# Designing a minibinder against stage II sporulation protein R

Strands, loops and a little helix make up this site on stage II sporulation protein R from Eubacteriales, with acidic, basic and nonpolar side chains sitting close together. A binder has to cover the greasy parts while repaying every polar group it strips of water. Here a 73-residue minibinder takes on that problem.

Nothing below is measured: all structures and outcomes are computational predictions.

Target sequence, possibly a single domain: MDQTKKVLCRVLMASLLVAAYFGKNCYIHRSYQEDIAKRVLRFHVLANSDSEEDQALKLKVRDAVGSYMAPKMKEASDVEDCERIVEENMQKITAAAEEVIREEGYDYTVTAQLGDVKFPVKTYGAYTFPAGTYEALNLVIGAGEGHNWWCVMYPNMCFSGEEYEVVDREAKEALEQALTPEEYASLMENKNYEVSFKYLTFLNKDR

Starting binder: MPEELRDPAVREEVYRRLRAFLARLRRKYGRAPPYFERIARQLLAGEDVYEDEADLVILYLIEGDEYNPEFLR

Predicted complex (target, then binder):
């Protein structure tokens, strides 16, 4: 095999390995994820860095914002209420985050905004939320280089009980009411059913 | 860390695509998110990458046009 064929074989093998990885990890793009995304509001906090101190600070910012927002989330009856509540309180959310940062001895800035962002696959109790685009409250601490903390704000899975990411009865009922039965059932499944058209298109672009 | 990224060929190809994506964001928005630049540095250096971050990178590489940099300042 001449040198040109050896190079082409290596490139082809690398492309096939990447395609297999993307296929395994490509979340199925289907109407359920997009429809689910219209019914939930997500939340994430992006740390300044991956240092232990910055990661701990991220969690304290999460706790301060959560303590401020928890009673207000009880007023939300659907995702649109939650969006309105977050928008009305954006300055106070930012202030709560900045106060914790100052109290802990840092001078990082905080950016807080509502907007669309891609979330990875995340499981909360019995529910696995598909990867994809969701509207979220996005908090960025300082440089925003660090590992994220991810959650579901509506239905409230962020600010319930003593533990984050635990789905209590109220959150379960809100989720079940917000979704169609098919969408609700899809959150309780562990497997992808279909290969995404976007995954197939991605493979063709790299041939 | 995803098992697939233990393969240097997979890691190198993901890095190459991520770098191209970041270059496109810089042309479109004037900057790229430091979060993804850190992940790119980790891939280049052969360091471990969190599984949720690797999955997120793949999602952006597939769907790139939907990225909104305003919340990753």
């Amino acid at each position: 095999m001449d040198q040109t064929k050896k190079v082409l074989c290596r490139v082809l093998m690398a492309s096939l390995l990447v395609a297999a990885y993307f296929g395994k990890n490509c979340y199925i793009h289907r109407s359920y994820q997009e429809d689910i995304a219209k019914r939930v509001l997500r939340f994430h906090v992006l740390a300044n860095s991956d240092s232990e101190e910055d990661q701990a600070l991220k969690l304290k910012v999460r706790d301060a914002v959560g303590s401020y927002m928890a009673p207000k989330m009880k007023e939300a009856s659907d995702v649109e209420d939650c969006e309105r509540i977050v928008e009305e309180n954006m300055q106070k959310i930012t202030a709560a985050a900045e106060e914790v940062i100052r109290e802990e001895g840092y001078d990082y800035t905080v950016t807080a905004q509502l907007g669309d962002v891609k979330f990875p696959v995340k499981t909360y109790g019995a529910y696995t939320f598909p990867a994809g685009t969701y509207e979220a409250l996005n908090l960025v601490i300082g440089a925003g280089e660090g590992h994220n903390w991810w959650c579901v704000m509506y239905p409230n899975m962020c600010f319930s009980g003593e533990e984050y990411e635990v789905v209590d009865r109220e959150a379960k009922e809100a989720l079940e009411q917000a979704l169609t039965p098919e969408e609700y059932a899809s959150l309780m499944e562990n497997k992808n059913y279909e290969v995404s058209f976007k995954y197939l298109t991605f493979l063709n672009k790299d041939r | 860390m995803p098992e697939e990224l233990r393969d240097p060929a997979v890691r190198e190809e993901v890095y190459r695509r991520l770098r191209a994506f970041l270059a496109r964001l810089r042309r479109k928005y004037g900057r790229a998110p430091p979060y993804f630049e850190r992940i790119a540095r980790q891939l280049l250096a052969g360091e471990d990458v969190y599984e949720d971050e690797a999955d997120l990178v793949i999602l952006y590489l597939i769907e790139g046009d939907e990225y909104n940099p305003e919340f990753l300042r």

Each candidate is compared with the template, meaning the best design so far.

## Helices 2 and 3 at the target's loops

How does R38E+E53K bind compared with the template?

Result: It is predicted to bind far more weakly. In the template, binder R38 on helix 2 forms a salt bridge with target D50, lies against E145 and hydrogen-bonds to the backbone of E145 and G146. Binder E53 on helix 3 hydrogen-bonds to target H147. With both charges reversed, no reliable pose emerges. Glutamate probably repels the acids that arginine suits, though either change could be responsible.

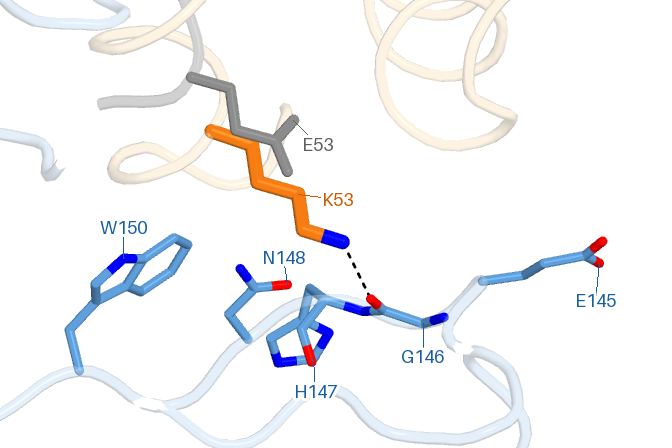
E53K near target E145, H147 and W150, with the old side chain gray, the new one orange and target residues blue. These views use one predicted model apiece and draw its polar contacts as dashes; the description keeps to bonds found in a majority of the models.

Is R38S worth synthesizing for tighter binding?

Result: No, it is predicted to bind worse, and its placement is uncertain. Serine lacks the charge to pair with target D50 and the reach of arginine. Since even a neutral replacement costs something, R38's own contacts appear to matter.

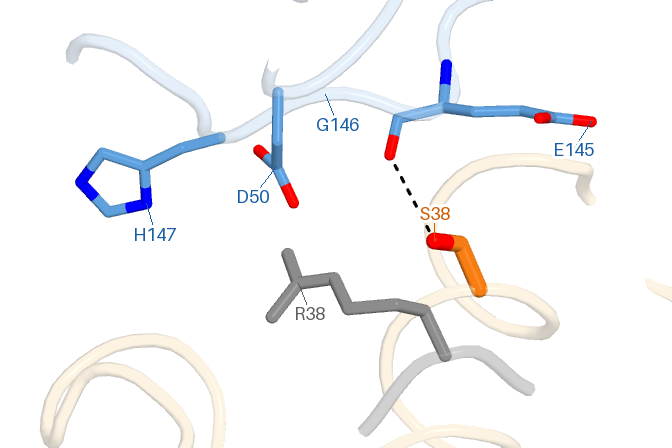
R38S with target D50, E145, G146 and H147.

## The N-terminal loop

Imagine the template with only E4I changed: how would its affinity compare?

Result: Predicted affinity is roughly unchanged. Glutamate and isoleucine both rest against target Y21 from this binder loop. The pose shifts, and binder E13 picks up contacts with target A14 and S15, to no net benefit.

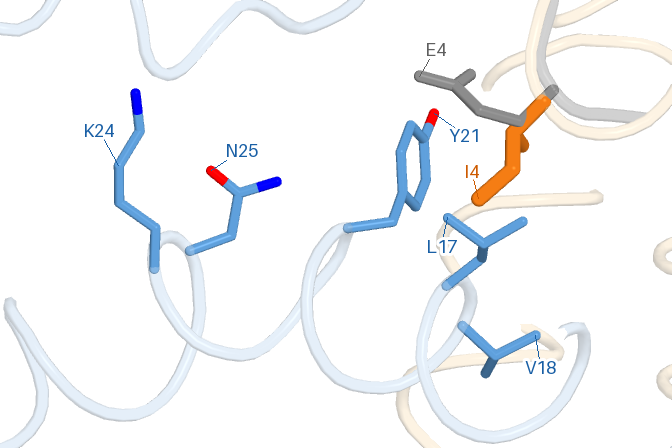
E4I with target V18, Y21 and their neighbors.

## Helix 3 and the target's lysines

Does D52N+Y60W retain, exceed or fall short of the template's binding?

Result: It falls far short in the prediction. Binder D52 normally touches target P120, pairs with K122 and hydrogen-bonds to W150, while binder Y60 lies along target K118 and bonds to its backbone. The candidate finds no dependable pose. Asparagine gives up the charge and tryptophan may crowd the lysine, but their effects cannot be separated.

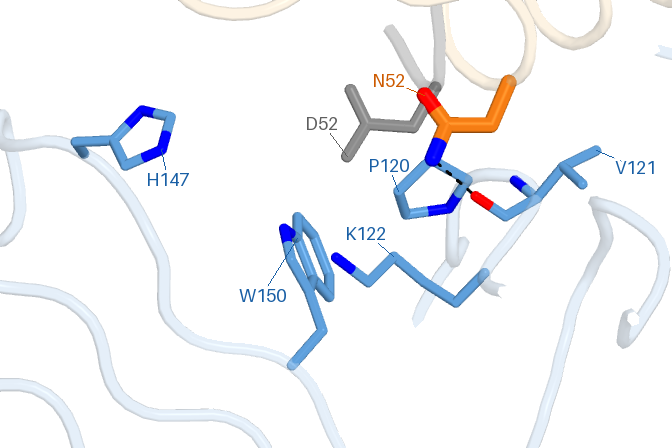
D52N with target P120, K122, H147 and W150.

Does E63R favor or disfavor binding?

Result: It strongly disfavors predicted binding. Binder E63 sits against target K118 and forms a salt bridge with it, whereas the arginine version cannot be placed with confidence. The likely cause is that an attraction becomes a repulsion between two positive charges.

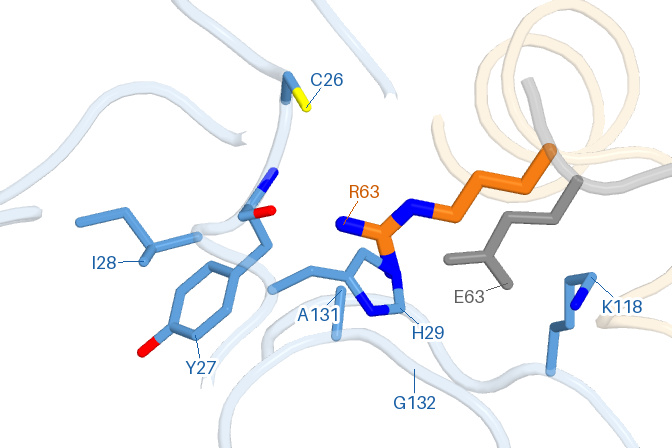
E63R, overlaid on the earlier design's pose, with target C26, K118, A131 and nearby residues.

## Helix 1 and the C-terminal loop

How does E13M bind relative to the template?

Result: It is predicted to bind more tightly, so E13M joins the template. On helix 1, the glutamate contacts target V18; the methionine only grazes target F202 and L203. An uncharged side chain may suit these nonpolar neighbors better. Still, the contacts explain little, especially as binder E66 loses its salt bridge with target K118.

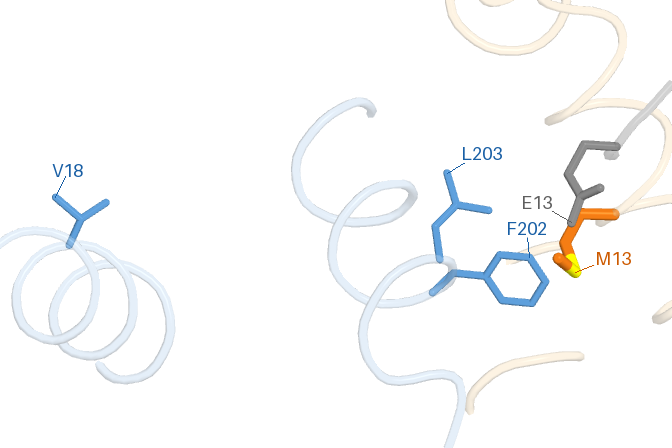
E13M with target V18, F202 and L203.

Is E70Y worth making if the goal is tighter binding?

Result: Likely yes, as predicted binding improves, and E70Y is carried forward. In the binder's C-terminal loop, glutamate against target Q113 gives way to tyrosine against target L46. An aromatic ring can cover a leucine without burying a charge, which plausibly accounts for the gain.

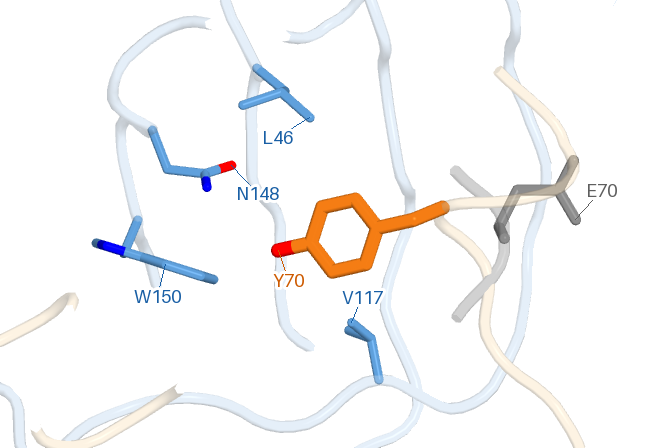
E70Y, with the old binder overlaid on the new pose, near target L46, V117, N148 and W150.

## Around target D50 and H147

Suppose the template carries Q42H+E53L: what happens to affinity?

Result: Predicted affinity is far lower, and the binder has no well-defined position. Binder Q42 on helix 2 only brushes target D50, while binder E53 both touches and hydrogen-bonds to target H147. Leucine's side chain cannot make that bond. This makes E53L a suspect, although Q42H could also contribute.

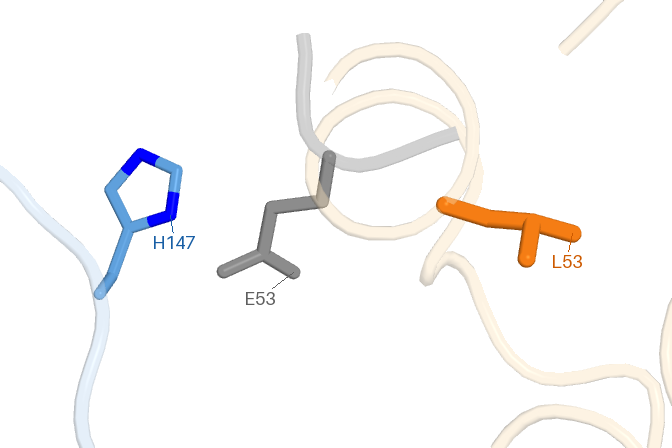
E53L, overlaid on the earlier design's pose, beside target H147.

## The binder's N-terminal region and helix 2

Does A9S retain, exceed or fall short of the template's binding?

Result: It is predicted to fall short. Neither alanine nor serine at this helix 1 position touches the target consistently, so any effect is probably indirect. The pose moves, and binder Y35 loses its contact with target G146 and its hydrogen bond to N148. New contacts, including Y35 against target E145, apparently do not compensate.

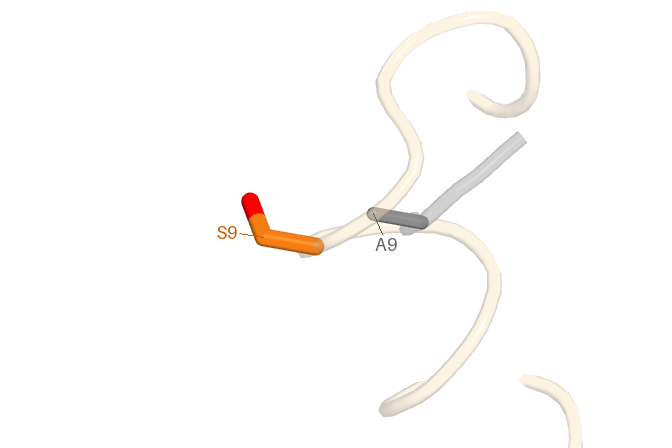
A9S, with the old binder overlaid on the new pose and no target residue close enough to draw.

Does E4I favor or disfavor binding on the current template?

Result: Neither, according to the prediction. Binder E4 now leans on target Y199, while isoleucine finds no lasting partner. The pose shifts and binder F71 gains a contact with target V117, leaving the balance about even.

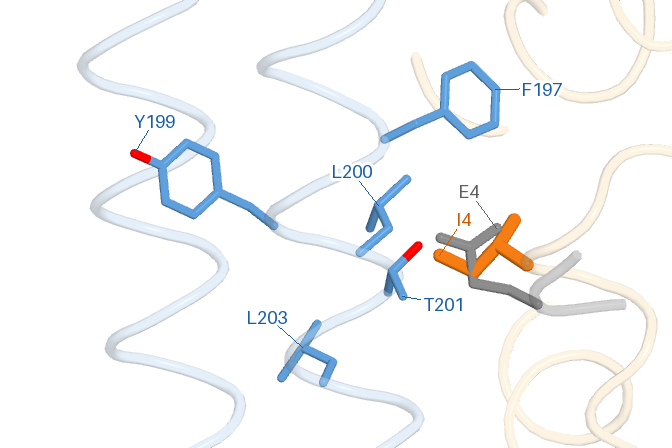
E4I with target F197, Y199 and L203.

How does A9S+Y35Q bind compared with the template?

Result: It is predicted to bind more tightly, and both changes enter the template. Binder S9 again stays clear of the target. On helix 2, Y35 touches target L46 and G146 and hydrogen-bonds to N148. Q35 keeps the L46 and N148 interactions, adds contact with E145 and hydrogen-bonds to the G146 backbone. Elsewhere, binder R38 settles against target D50 and binder D52 against target H147, while binder E53 loses its hydrogen bond to that histidine.

Because A9S alone does worse on the same template, Y35Q is the likely source of the gain, though it is never tested without S9. A flexible amide may satisfy this polar loop better than a rigid ring.

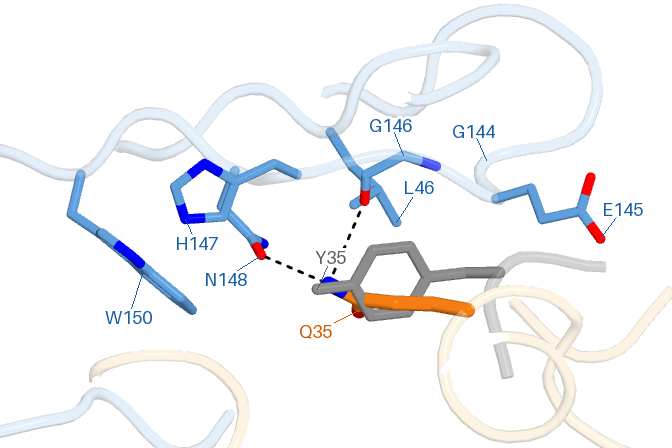
Y35Q with target L46, E145, G146 and N148.

With those changes in place, is E4I worth synthesizing?

Result: No, it is now predicted to bind far worse. Neither residue at binder position 4 keeps a contact with the target, so the interface offers no explanation. A change that looks neutral on one template need not stay neutral on another.

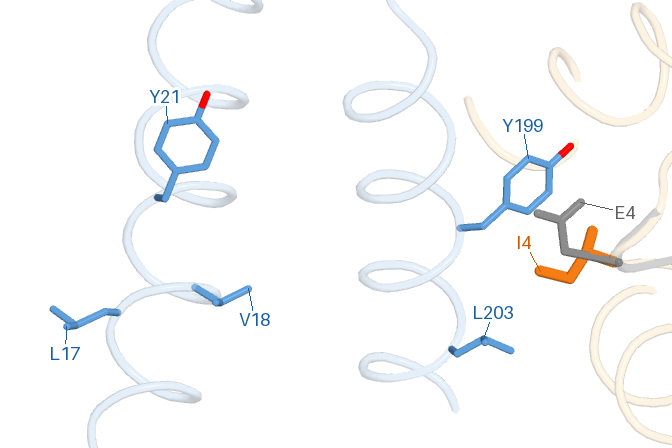
E4I with target V18, Y21, Y199 and L203.

## Helix 3 and the two terminal loops

Imagine a version differing only by Y60K: how would its affinity compare?

Result: Its predicted affinity is far lower. The binder's tyrosine lies against target K118, which the replacement lysine hardly reaches. The pose shifts, separating binder Q35 from target E145 and breaking binder N68's hydrogen bonds to target Q113 and the D116 backbone. A ring can probably cradle the hydrocarbon stem of K118, whereas a second lysine brings a like charge.

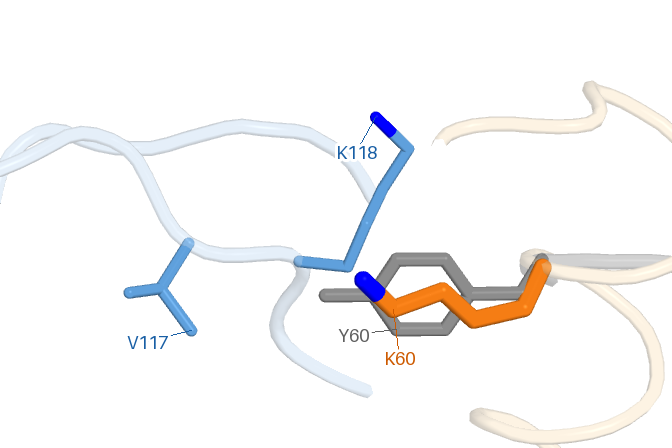
Y60K with target V117 and K118.

Does D52W+Y70F retain, exceed or fall short of the template's binding?

Result: It is predicted to fall far short, with no trustworthy pose. By now, binder D52 pairs with target K122 and hydrogen-bonds to H147 and W150. Binder Y70 has come to rest on target T111 and Q113, bonding to the A112 backbone. Tryptophan puts bulk in place of a small acid, and phenylalanine drops a hydroxyl; either could be costly.

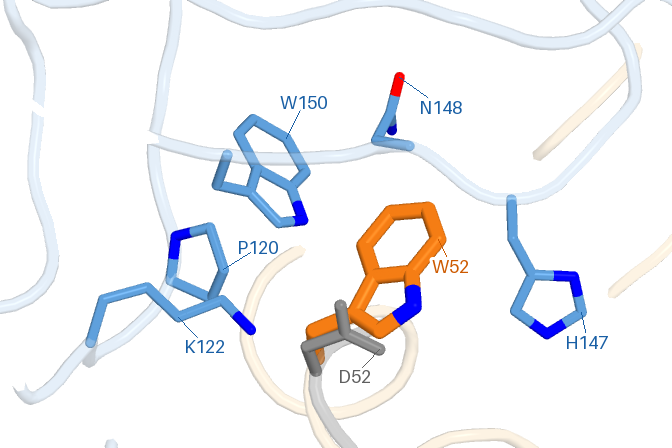
D52W with target P120, K122, H147 and W150.

Does E4Q+R17Q favor or disfavor binding?

Result: It disfavors predicted binding. Binder position 4 stays out of steady contact, and Q17 on helix 1 loses the arginine's light touch on target F202 and D206. As the pose shifts, binder Y70 leaves target T111 for H44, L46 and V140. Binder E63 no longer lies against target K118, and binder N68 loses its bond to target Q113. These distant losses may matter, but cannot be assigned to either change.

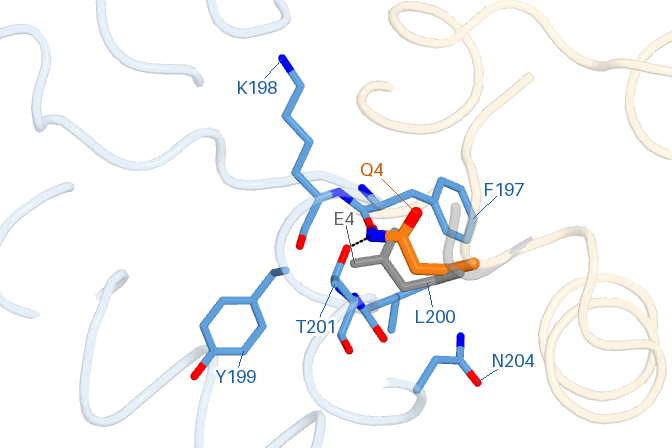
E4Q, with the old binder overlaid on the new pose, near target F197, K198 and Y199.

## The whole interface

The best design carries A9S+E13M+Y35Q+E70Y. It is predicted to bind far better than the starting binder, with a confidently modelled interface.

Final binder: MPEELRDPSVREMVYRRLRAFLARLRRKYGRAPPQFERIARQLLAGEDVYEDEADLVILYLIEGDEYNPYFLR

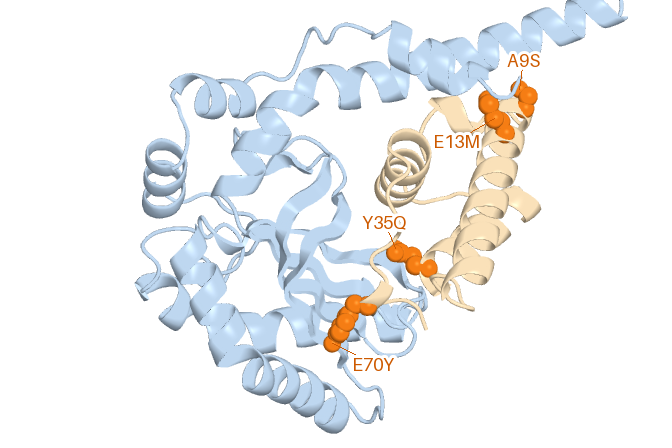
The final complex, with the target pale blue, the binder pale orange and side chains that differ from the start as orange spheres.

## What this target wants

On helix 2, the predictions favor arginine at binder position 38, facing target D50 and E145. They also favor glutamine at 35, at least alongside S9, to hydrogen-bond with target G146 and N148.

On helix 3, they favor an acid at binder position 63 and a tyrosine at 60, both against target K118, which binder L56 and L59 also flank. Binder D52, facing target K122, and E53, beside target H147, look worth keeping, although they are only ever changed in pairs with other residues. Toward the ends, the predictions prefer methionine at binder position 13 and tyrosine at 70 over glutamate, with Y70 and F71 covering target T111 and Q113.

The main things to avoid are shortening binder R38 and placing positive charge next to target K118. Binder positions 4 and 9 also call for caution, since changes there can lower predicted binding without touching the target.